# Nanobody design against a bacterial addiction module antidote protein

Target, the addiction module antidote protein: MNSGTSRPHDEAVVEMLKADPEFANEYLAVALEQADQPGGQQALLAALRHIAEAQGMSAVAERAGMPRESLYRALSPRGNPTLKTWLAVLNATGLHLSVVRPH

Starting nanobody, numbered sequentially along the chain like the target: EVQLVESGGGLVQPGGSLRLSCAASGFTFSKSYMSWVRQAPGKGLEWVSYINSDGSRTNYADSVKGRFTISRDNSKNTLYLQMNSLRAEDTASYYCARDFDAGAGLFVWGQGTLVTVSS

All structures and outcomes here are computed predictions, not measurements, and real binding may differ.

## Design 1

Q: What happens when the starting nanobody receives Arg57Glu in CDR2 and Gly103Ala, Gly105Val and Leu106His in CDR3?

A: Predicted binding is about the same. Neither version settles reliably on the target, so the charge reversal and the CDR3 replacements cannot be tied to contacts. The starting nanobody remains the incumbent, the design to beat.

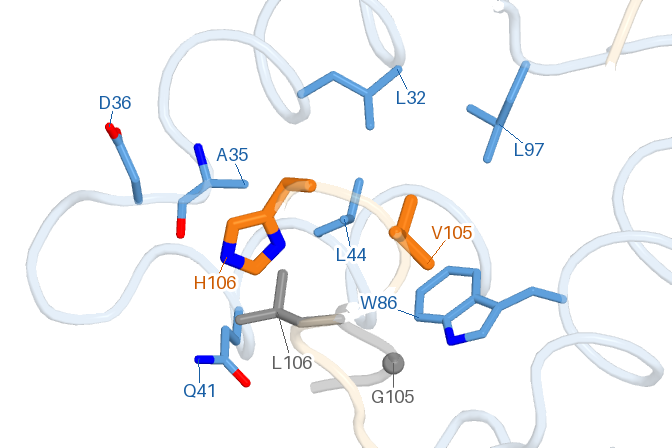
Leu106His and Gly105Val near target Leu32, Leu44 and Trp86, with the old binder overlaid on the new pose (old side chains gray, new orange, target residues blue). Each close-up shows one of several predicted models, with close polar atoms joined by dashes; only those that persist from model to model count as bonds in the text.

## Design 2

Q: How do Arg57Tyr, Gly103Val and Gly105Leu fare together?

A: They are expected to hurt. They remove a charge from CDR2 and add greasy bulk to CDR3, but with both binding modes uncertain, contacts offer no explanation. The incumbent stays.

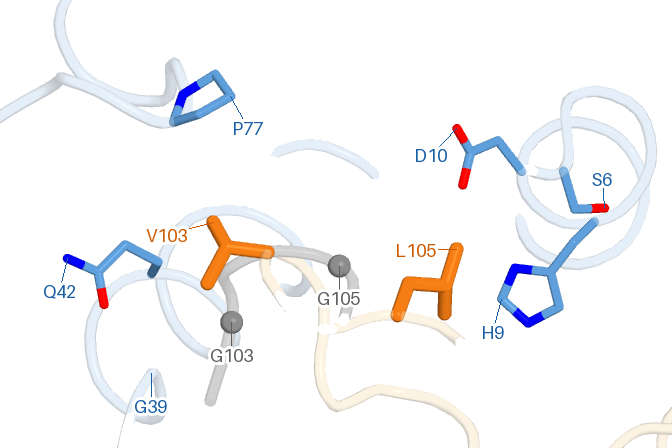
Gly103Val and Gly105Leu near target His9, Asp10 and Gln42, with the old binder overlaid on the new pose.

## Design 3

Q: What comes of Tyr50Trp in CDR2 with Asp101Leu and Ala104Val in CDR3?

A: The set is predicted to be tolerated, with no real gain. All three side chains become more hydrophobic, yet the nanobody still finds no definite placement. None is kept.

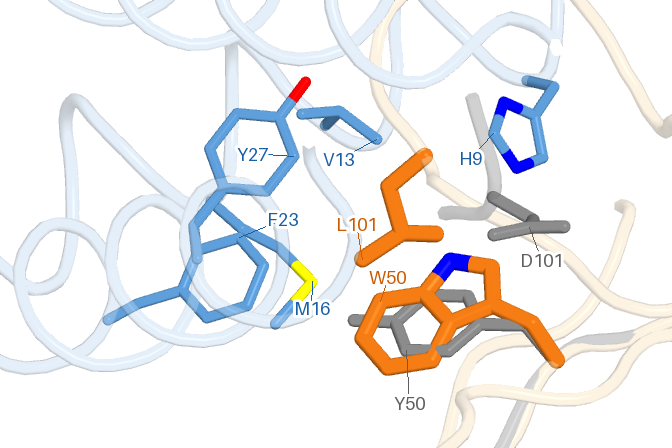
Asp101Leu and Tyr50Trp near target Met16, Phe23 and Tyr27, with the old binder overlaid on the new pose.

## Design 4

Q: What does Asn52Leu in CDR2 do alone?

A: Predicted binding is stronger. With Asn52 there is no dependable binding mode, whereas Leu52 rests against Phe23 and Glu26 on a target helix. A nonpolar side chain probably suits the phenylalanine ring and the carbon stem of the glutamate better than a polar amide does. This design becomes the incumbent.

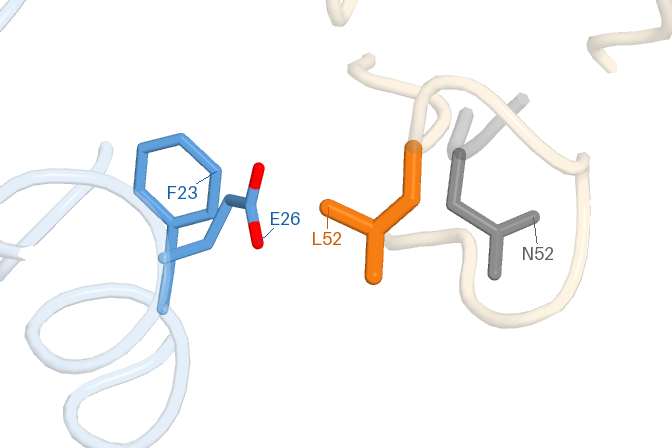
Asn52Leu with target Phe23 and Glu26.

## Design 5

Q: How does the incumbent respond to Arg57Asn in CDR2 with Gly105Arg and Leu106Val in CDR3?

A: The result is a large predicted loss. In the incumbent, Arg57 forms salt bridges with target Asp20 and Glu22, Gly105 grazes target Tyr27 and His50, and Leu106 lies against target Pro8. The variant has no reliable placement. Losing the charge pairing is a plausible cause, though either CDR3 replacement could contribute. All are dropped.

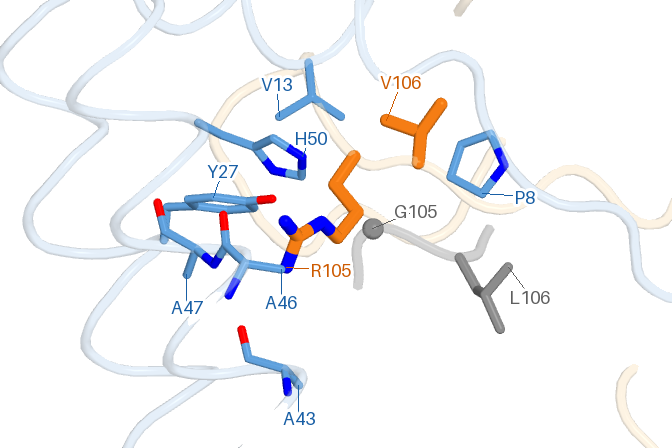
Gly105Arg and Leu106Val near target Pro8, Tyr27 and His50, with the variant overlaid on the earlier pose.

## Design 6

Q: What is the effect of Tyr50Gly in CDR2?

A: Predicted binding is weaker. Tyr50 packs against target Met16, Asp20 and Phe23 and hydrogen-bonds to Asp20. Glycine has no side chain for either job, which likely explains why the binding mode becomes uncertain. Tyr50 stays.

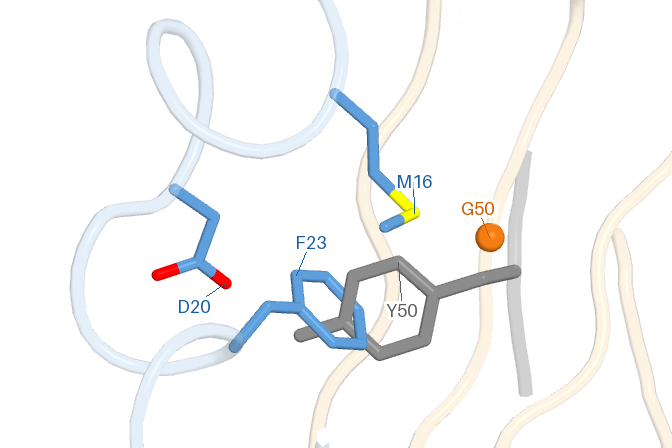
Tyr50Gly with target Met16, Asp20 and Phe23.

## Design 7

Q: And Tyr50Val, combined with Gly103Ala and Gly105Ile in CDR3?

A: This combination is expected to hurt, and it leaves the complex poorly defined. Valine lacks the reach and the hydroxyl that Tyr50 offers target Asp20. The two glycines sit close to the target, Gly103 by Ala43 and Gly105 by Tyr27 and His50, so added bulk may also matter. The incumbent holds.

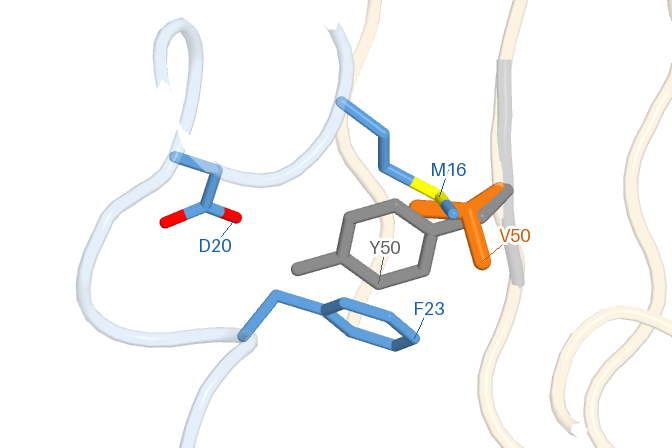
Tyr50Val near target Met16, Asp20 and Phe23, with the variant overlaid on the earlier pose.

## Design 8

Q: What follows from Ser35Asn in CDR1, Leu52Phe in CDR2, and Phe100Leu and Leu106Ser in CDR3?

A: The four are predicted to be damaging and are discarded. Ser35 only brushes target Met16, but the others alter real packing: Leu52 on target Phe23 and Glu26, Phe100 on target Tyr27, Ala31 and Ala43, and Leu106 on target Pro8. No clear binding mode survives, and no single replacement can be blamed.

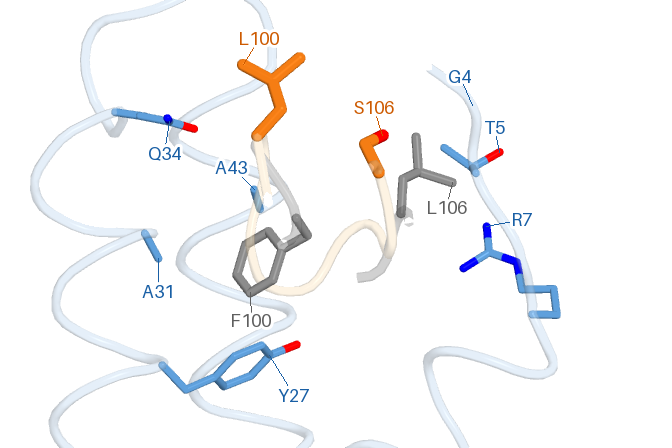
Phe100Leu and Leu106Ser near target Arg7, Tyr27, Ala31 and Ala43.

## Design 9

Q: Where does Arg57Asn lead when joined by Asp99Leu, Ala104Val and Leu106Ser in CDR3?

A: It leads to a predicted loss, with an uncertain placement. Asparagine cannot reproduce the salt bridges of Arg57 to target Asp20 and Glu22. The design also changes Asp99, which skims target Val30, and Ala104 and Leu106, which meet target Ala46 and Pro8 respectively. The cause may be shared, and nothing is carried forward.

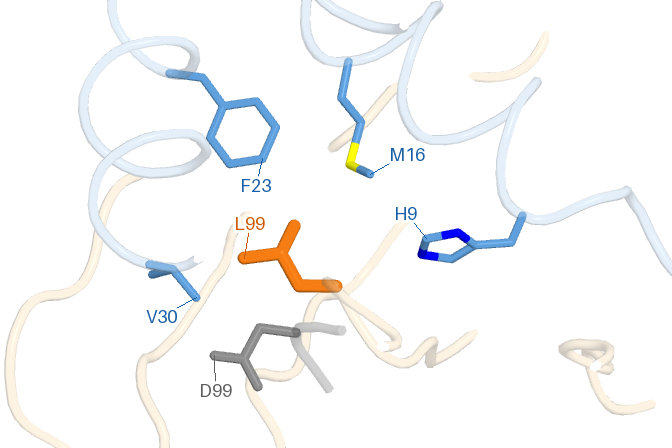
Asp99Leu near target Met16, Phe23 and Val30.

## Design 10

Q: How does Arg57Met in CDR2 perform by itself?

A: Predicted binding is much weaker. Methionine is long and flexible like arginine but uncharged, so it cannot form salt bridges with target Asp20 and Glu22, and the nanobody loses its defined position. This isolated replacement suggests that the positive charge is what counts here. Arg57 stays.

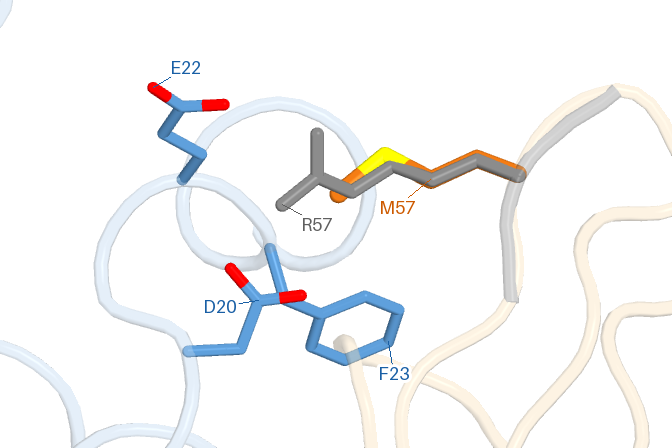
Arg57Met near target Asp20, Glu22 and Phe23, with the variant overlaid on the earlier pose.

## Design 11

Q: What about Arg57Tyr and Asn59Lys in CDR2 with Gly103Met in CDR3?

A: They are expected to hurt badly, and no trustworthy binding mode remains. The incumbent engages target Asp20 through both the Arg57 salt bridge and an Asn59 hydrogen bond. A lysine at 59 apparently does not make up for changing both, although methionine at 103, where glycine lightly touches target Ala43, could also interfere. The incumbent is unchanged.

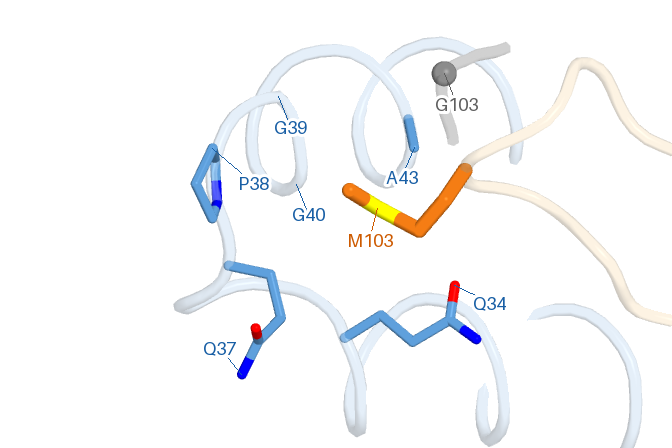
Gly103Met near target Gln34, Gly40 and Ala43.

## Design 12

Q: How do Tyr50Arg in CDR2 and Phe100Tyr, Asp101Ser and Leu106Tyr in CDR3 compare with the incumbent?

A: Predicted binding is weaker, and the placement is unresolved. Arginine might pair with target Asp20, but it replaces a ring that also covers target Met16 and Phe23. Tyr100 and Tyr106 add hydroxyls where Phe100 and Leu106 make largely nonpolar contacts, while Asp101 has no consistent partner to lose. The effects cannot be separated, and the set is dropped.

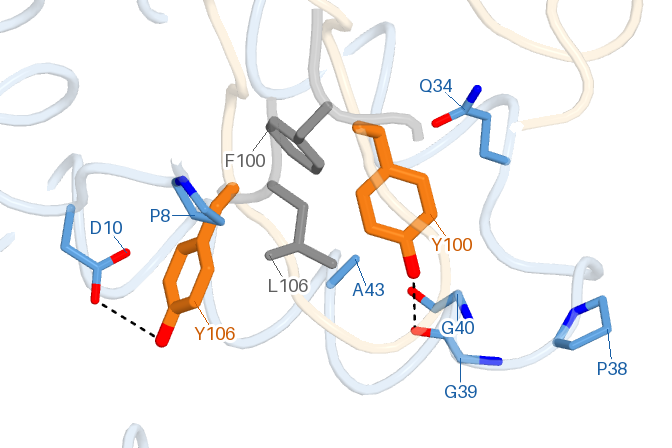
Phe100Tyr and Leu106Tyr near target Pro8, Gln34 and Ala43.

## Design 13

Q: What do Asp99Pro, Ala102Leu, Leu106Ser and Phe107Ser, all in CDR3, do together?

A: They bring a large predicted gain. Asp99 only skims target Val30, whereas Pro99 packs against target Met16 and Phe23. Leu102 reaches target His9, where alanine has no lasting contact. Ser106 gives up target Pro8, and Ser107 trades the packing of Phe107 on target Pro8 and Val13 for a light touch on His9.

The nanobody also shifts. Its Tyr33 now meets target Glu26 and its Ala104 meets target Ala43. It loses the Asn59 hydrogen bond to target Asp20 and the contacts of Phe100 with target Ala43 and Trp109 with target Ser6. Proline may stiffen the loop into a better-fitting shape, but the credit belongs to the group. All four enter the new incumbent.

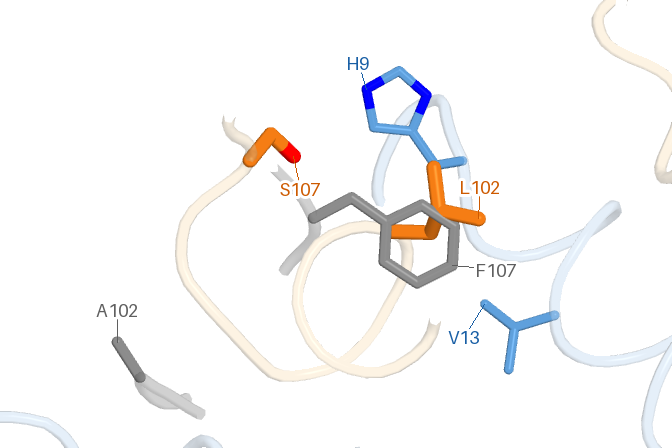
Ala102Leu and Phe107Ser near target His9 and Val13, with the old binder overlaid on the new pose.

## Design 14

Q: What is the effect of Ala104Ile in CDR3?

A: It is predicted to be damaging. Ala104 sits against target Ala43 and Ala47, and its backbone hydrogen-bonds to target Tyr27. Ile104 keeps only Ala43. Binder Phe100 gains target Ala43 but loses Tyr27, and binder Tyr50 loses target Met16. The branched side chain is probably too bulky for the loop to sit as before, so Ala104 is retained.

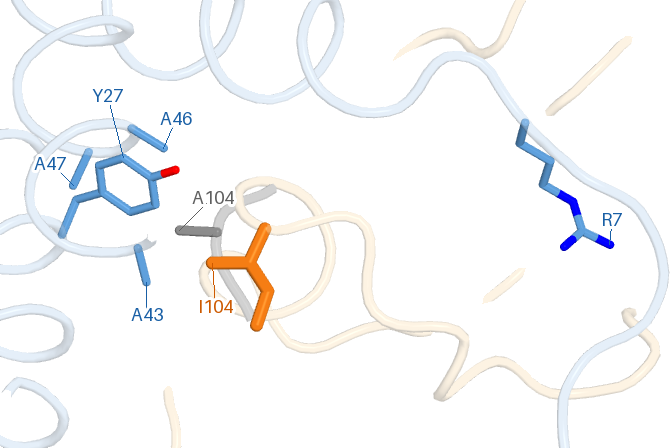
Ala104Ile with target Tyr27, Ala43, Ala46 and Ala47.

## Design 15

Q: How do Tyr33Asp and Ser35Val in CDR1 fare with Arg57Lys in CDR2?

A: The trio is predicted to be advantageous. Lys57 keeps the salt bridges to target Asp20 and Glu22, though not arginine's packing on Glu22. Val35, like serine, only grazes target Met16. Of the three target residues that Tyr33 covers, Phe23, Glu26 and Val30, Asp33 packs only on Phe23, and it puts a negative charge near Glu26.

Elsewhere, binder Asn59 regains its hydrogen bond to target Asp20 and Phe100 picks up target Ala43. The contacts of Pro99 with target Met16, Phe100 with target Tyr27 and Ala104 with target Ala43 are lost. These mixed changes do not clearly explain the gain. The design becomes the incumbent with all three replacements.

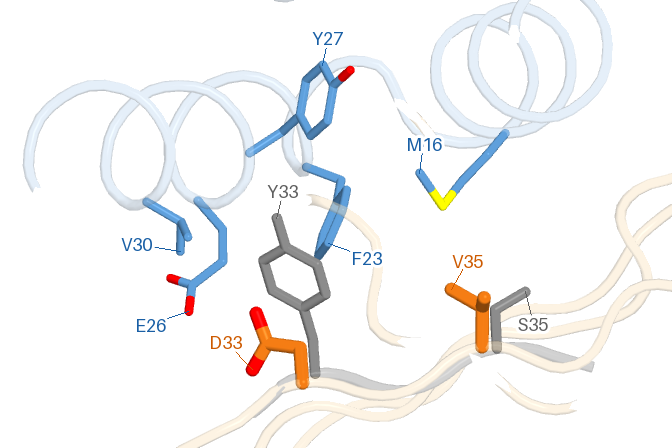
Tyr33Asp and Ser35Val with target Met16, Phe23, Glu26 and Val30.

## Design 16

Q: What results from Tyr50Met and Leu52Ile in CDR2 with Phe100Pro and Leu102Val in CDR3?

A: Predicted binding is far weaker, with no dependable placement. Tyr50 and Leu52 both cover target Phe23, Phe100 spans target Val30, Ala31, Gln34 and Ala43, and Leu102 lies on target His9 and Val13. The replacements are all nonpolar, so shape, reach and the Tyr50 hydroxyl probably matter beyond greasiness. None is kept.

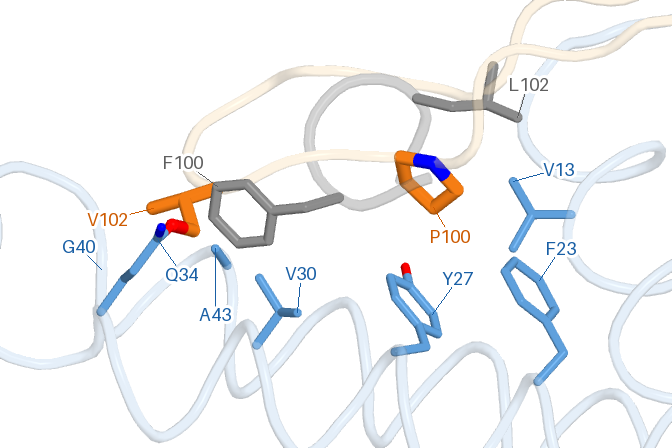
Phe100Pro and Leu102Val near target Val13, Val30, Gln34 and Ala43.

## Design 17

Q: How does the incumbent take Leu52Asn and Asn59Gln in CDR2 with Leu102Ile and Gly103Ile in CDR3?

A: A large predicted loss follows, and the binding mode becomes uncertain. Asn52 undoes the replacement that first gave packing on target Phe23 and Glu26. Gln59 lengthens the side chain that hydrogen-bonds to target Asp20, Ile102 reshapes the one on target His9 and Val13, and Ile103 adds bulk close to the target. Any of these could contribute, and all are rejected.

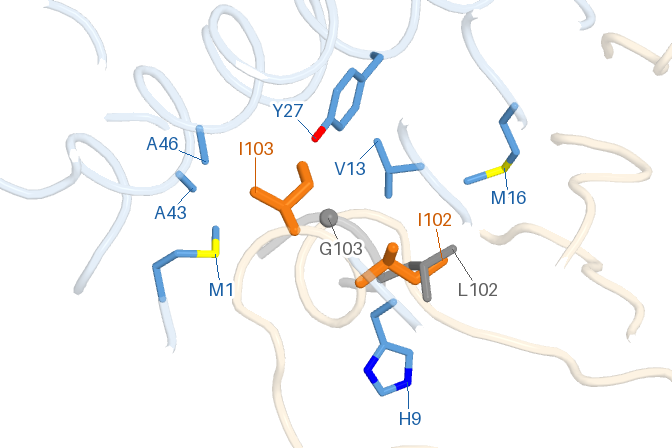
Gly103Ile and Leu102Ile near target His9, Val13, Tyr27 and Ala46.

## Design 18

Q: What does Leu102Phe in CDR3 do alone?

A: It is expected to hurt. Phe102 keeps leucine's contacts with target His9 and Val13 and adds Ala12, but the nanobody's framework Leu45 loses target Pro8. The larger ring may nudge that end of the target helix away, so an extra local contact need not help overall. Leu102 stays.

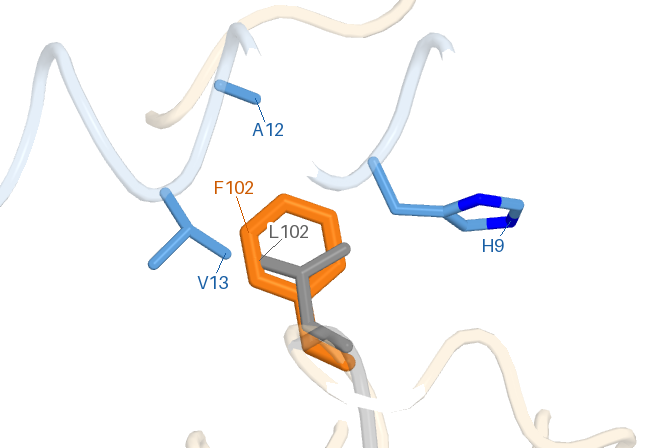
Leu102Phe with target His9, Ala12 and Val13.

## Design 19

Q: What is the effect of Gly103Ser in CDR3?

A: Predicted binding is much weaker. Gly103 lightly touches target Asp10, Val13, Tyr27, Ala46 and His50, while Ser103 packs against Tyr27 and hydrogen-bonds to it. The new bond does not account for a loss. The site may be too tight for a side chain, or the loop may need a backbone shape that favors glycine. Gly103 stays.

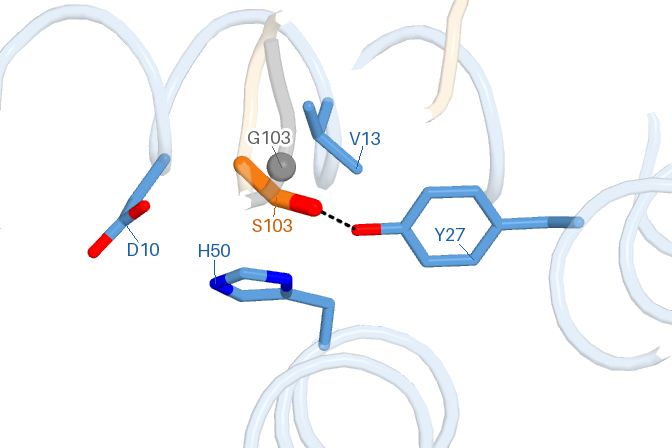
Gly103Ser with target Asp10, Val13, Tyr27 and His50.

## What this target wants from a binder

The best design overall is Design 15, with much stronger predicted binding than the start and a confidently modelled interface. It carries Tyr33Asp, Ser35Val, Asn52Leu, Arg57Lys, Asp99Pro, Ala102Leu, Leu106Ser and Phe107Ser.

Final nanobody: EVQLVESGGGLVQPGGSLRLSCAASGFTFSKSDMVWVRQAPGKGLEWVSYILSDGSKTNYADSVKGRFTISRDNSKNTLYLQMNSLRAEDTASYYCARPFDLGAGSSVWGQGTLVTVSS

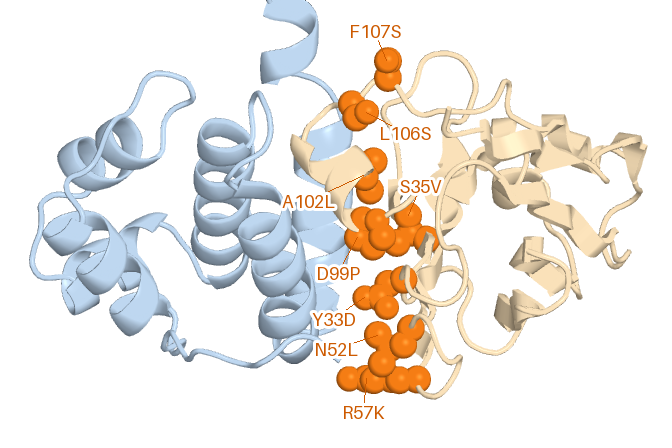
The whole final complex, with the target pale blue, the binder pale orange and side chains that differ from the start as orange spheres.

In CDR2, the predictions favor a positive charge at 57, lysine or arginine, facing target Asp20 and Glu22. They favor tyrosine at 50, which covers target Met16 and Phe23 and shares Asp20 with Asn59 as a hydrogen-bond partner, and leucine at 52 against target Phe23 and Glu26.

In CDR3, they favor nonpolar side chains of fitting size: Pro99 on target Phe23, Phe100 across target Val30, Ala31, Gln34 and Ala43, and Leu102 on target His9 and Val13. The evidence for Pro99 and Phe100 comes only from grouped replacements. The same holds for Asp33, which touches target Phe23 but sits near the like-charged Glu26. Framework residues Leu45, Trp47 and Trp109 complete the interface along the target helix from Pro8 to Ala19, with Trp47 adding a backbone hydrogen bond to target Glu15.

The predictions argue against removing the charge at 57, stripping the ring from 50, enlarging Leu102 to phenylalanine or Ala104 to isoleucine, and giving Gly103 even a side chain as small as serine's.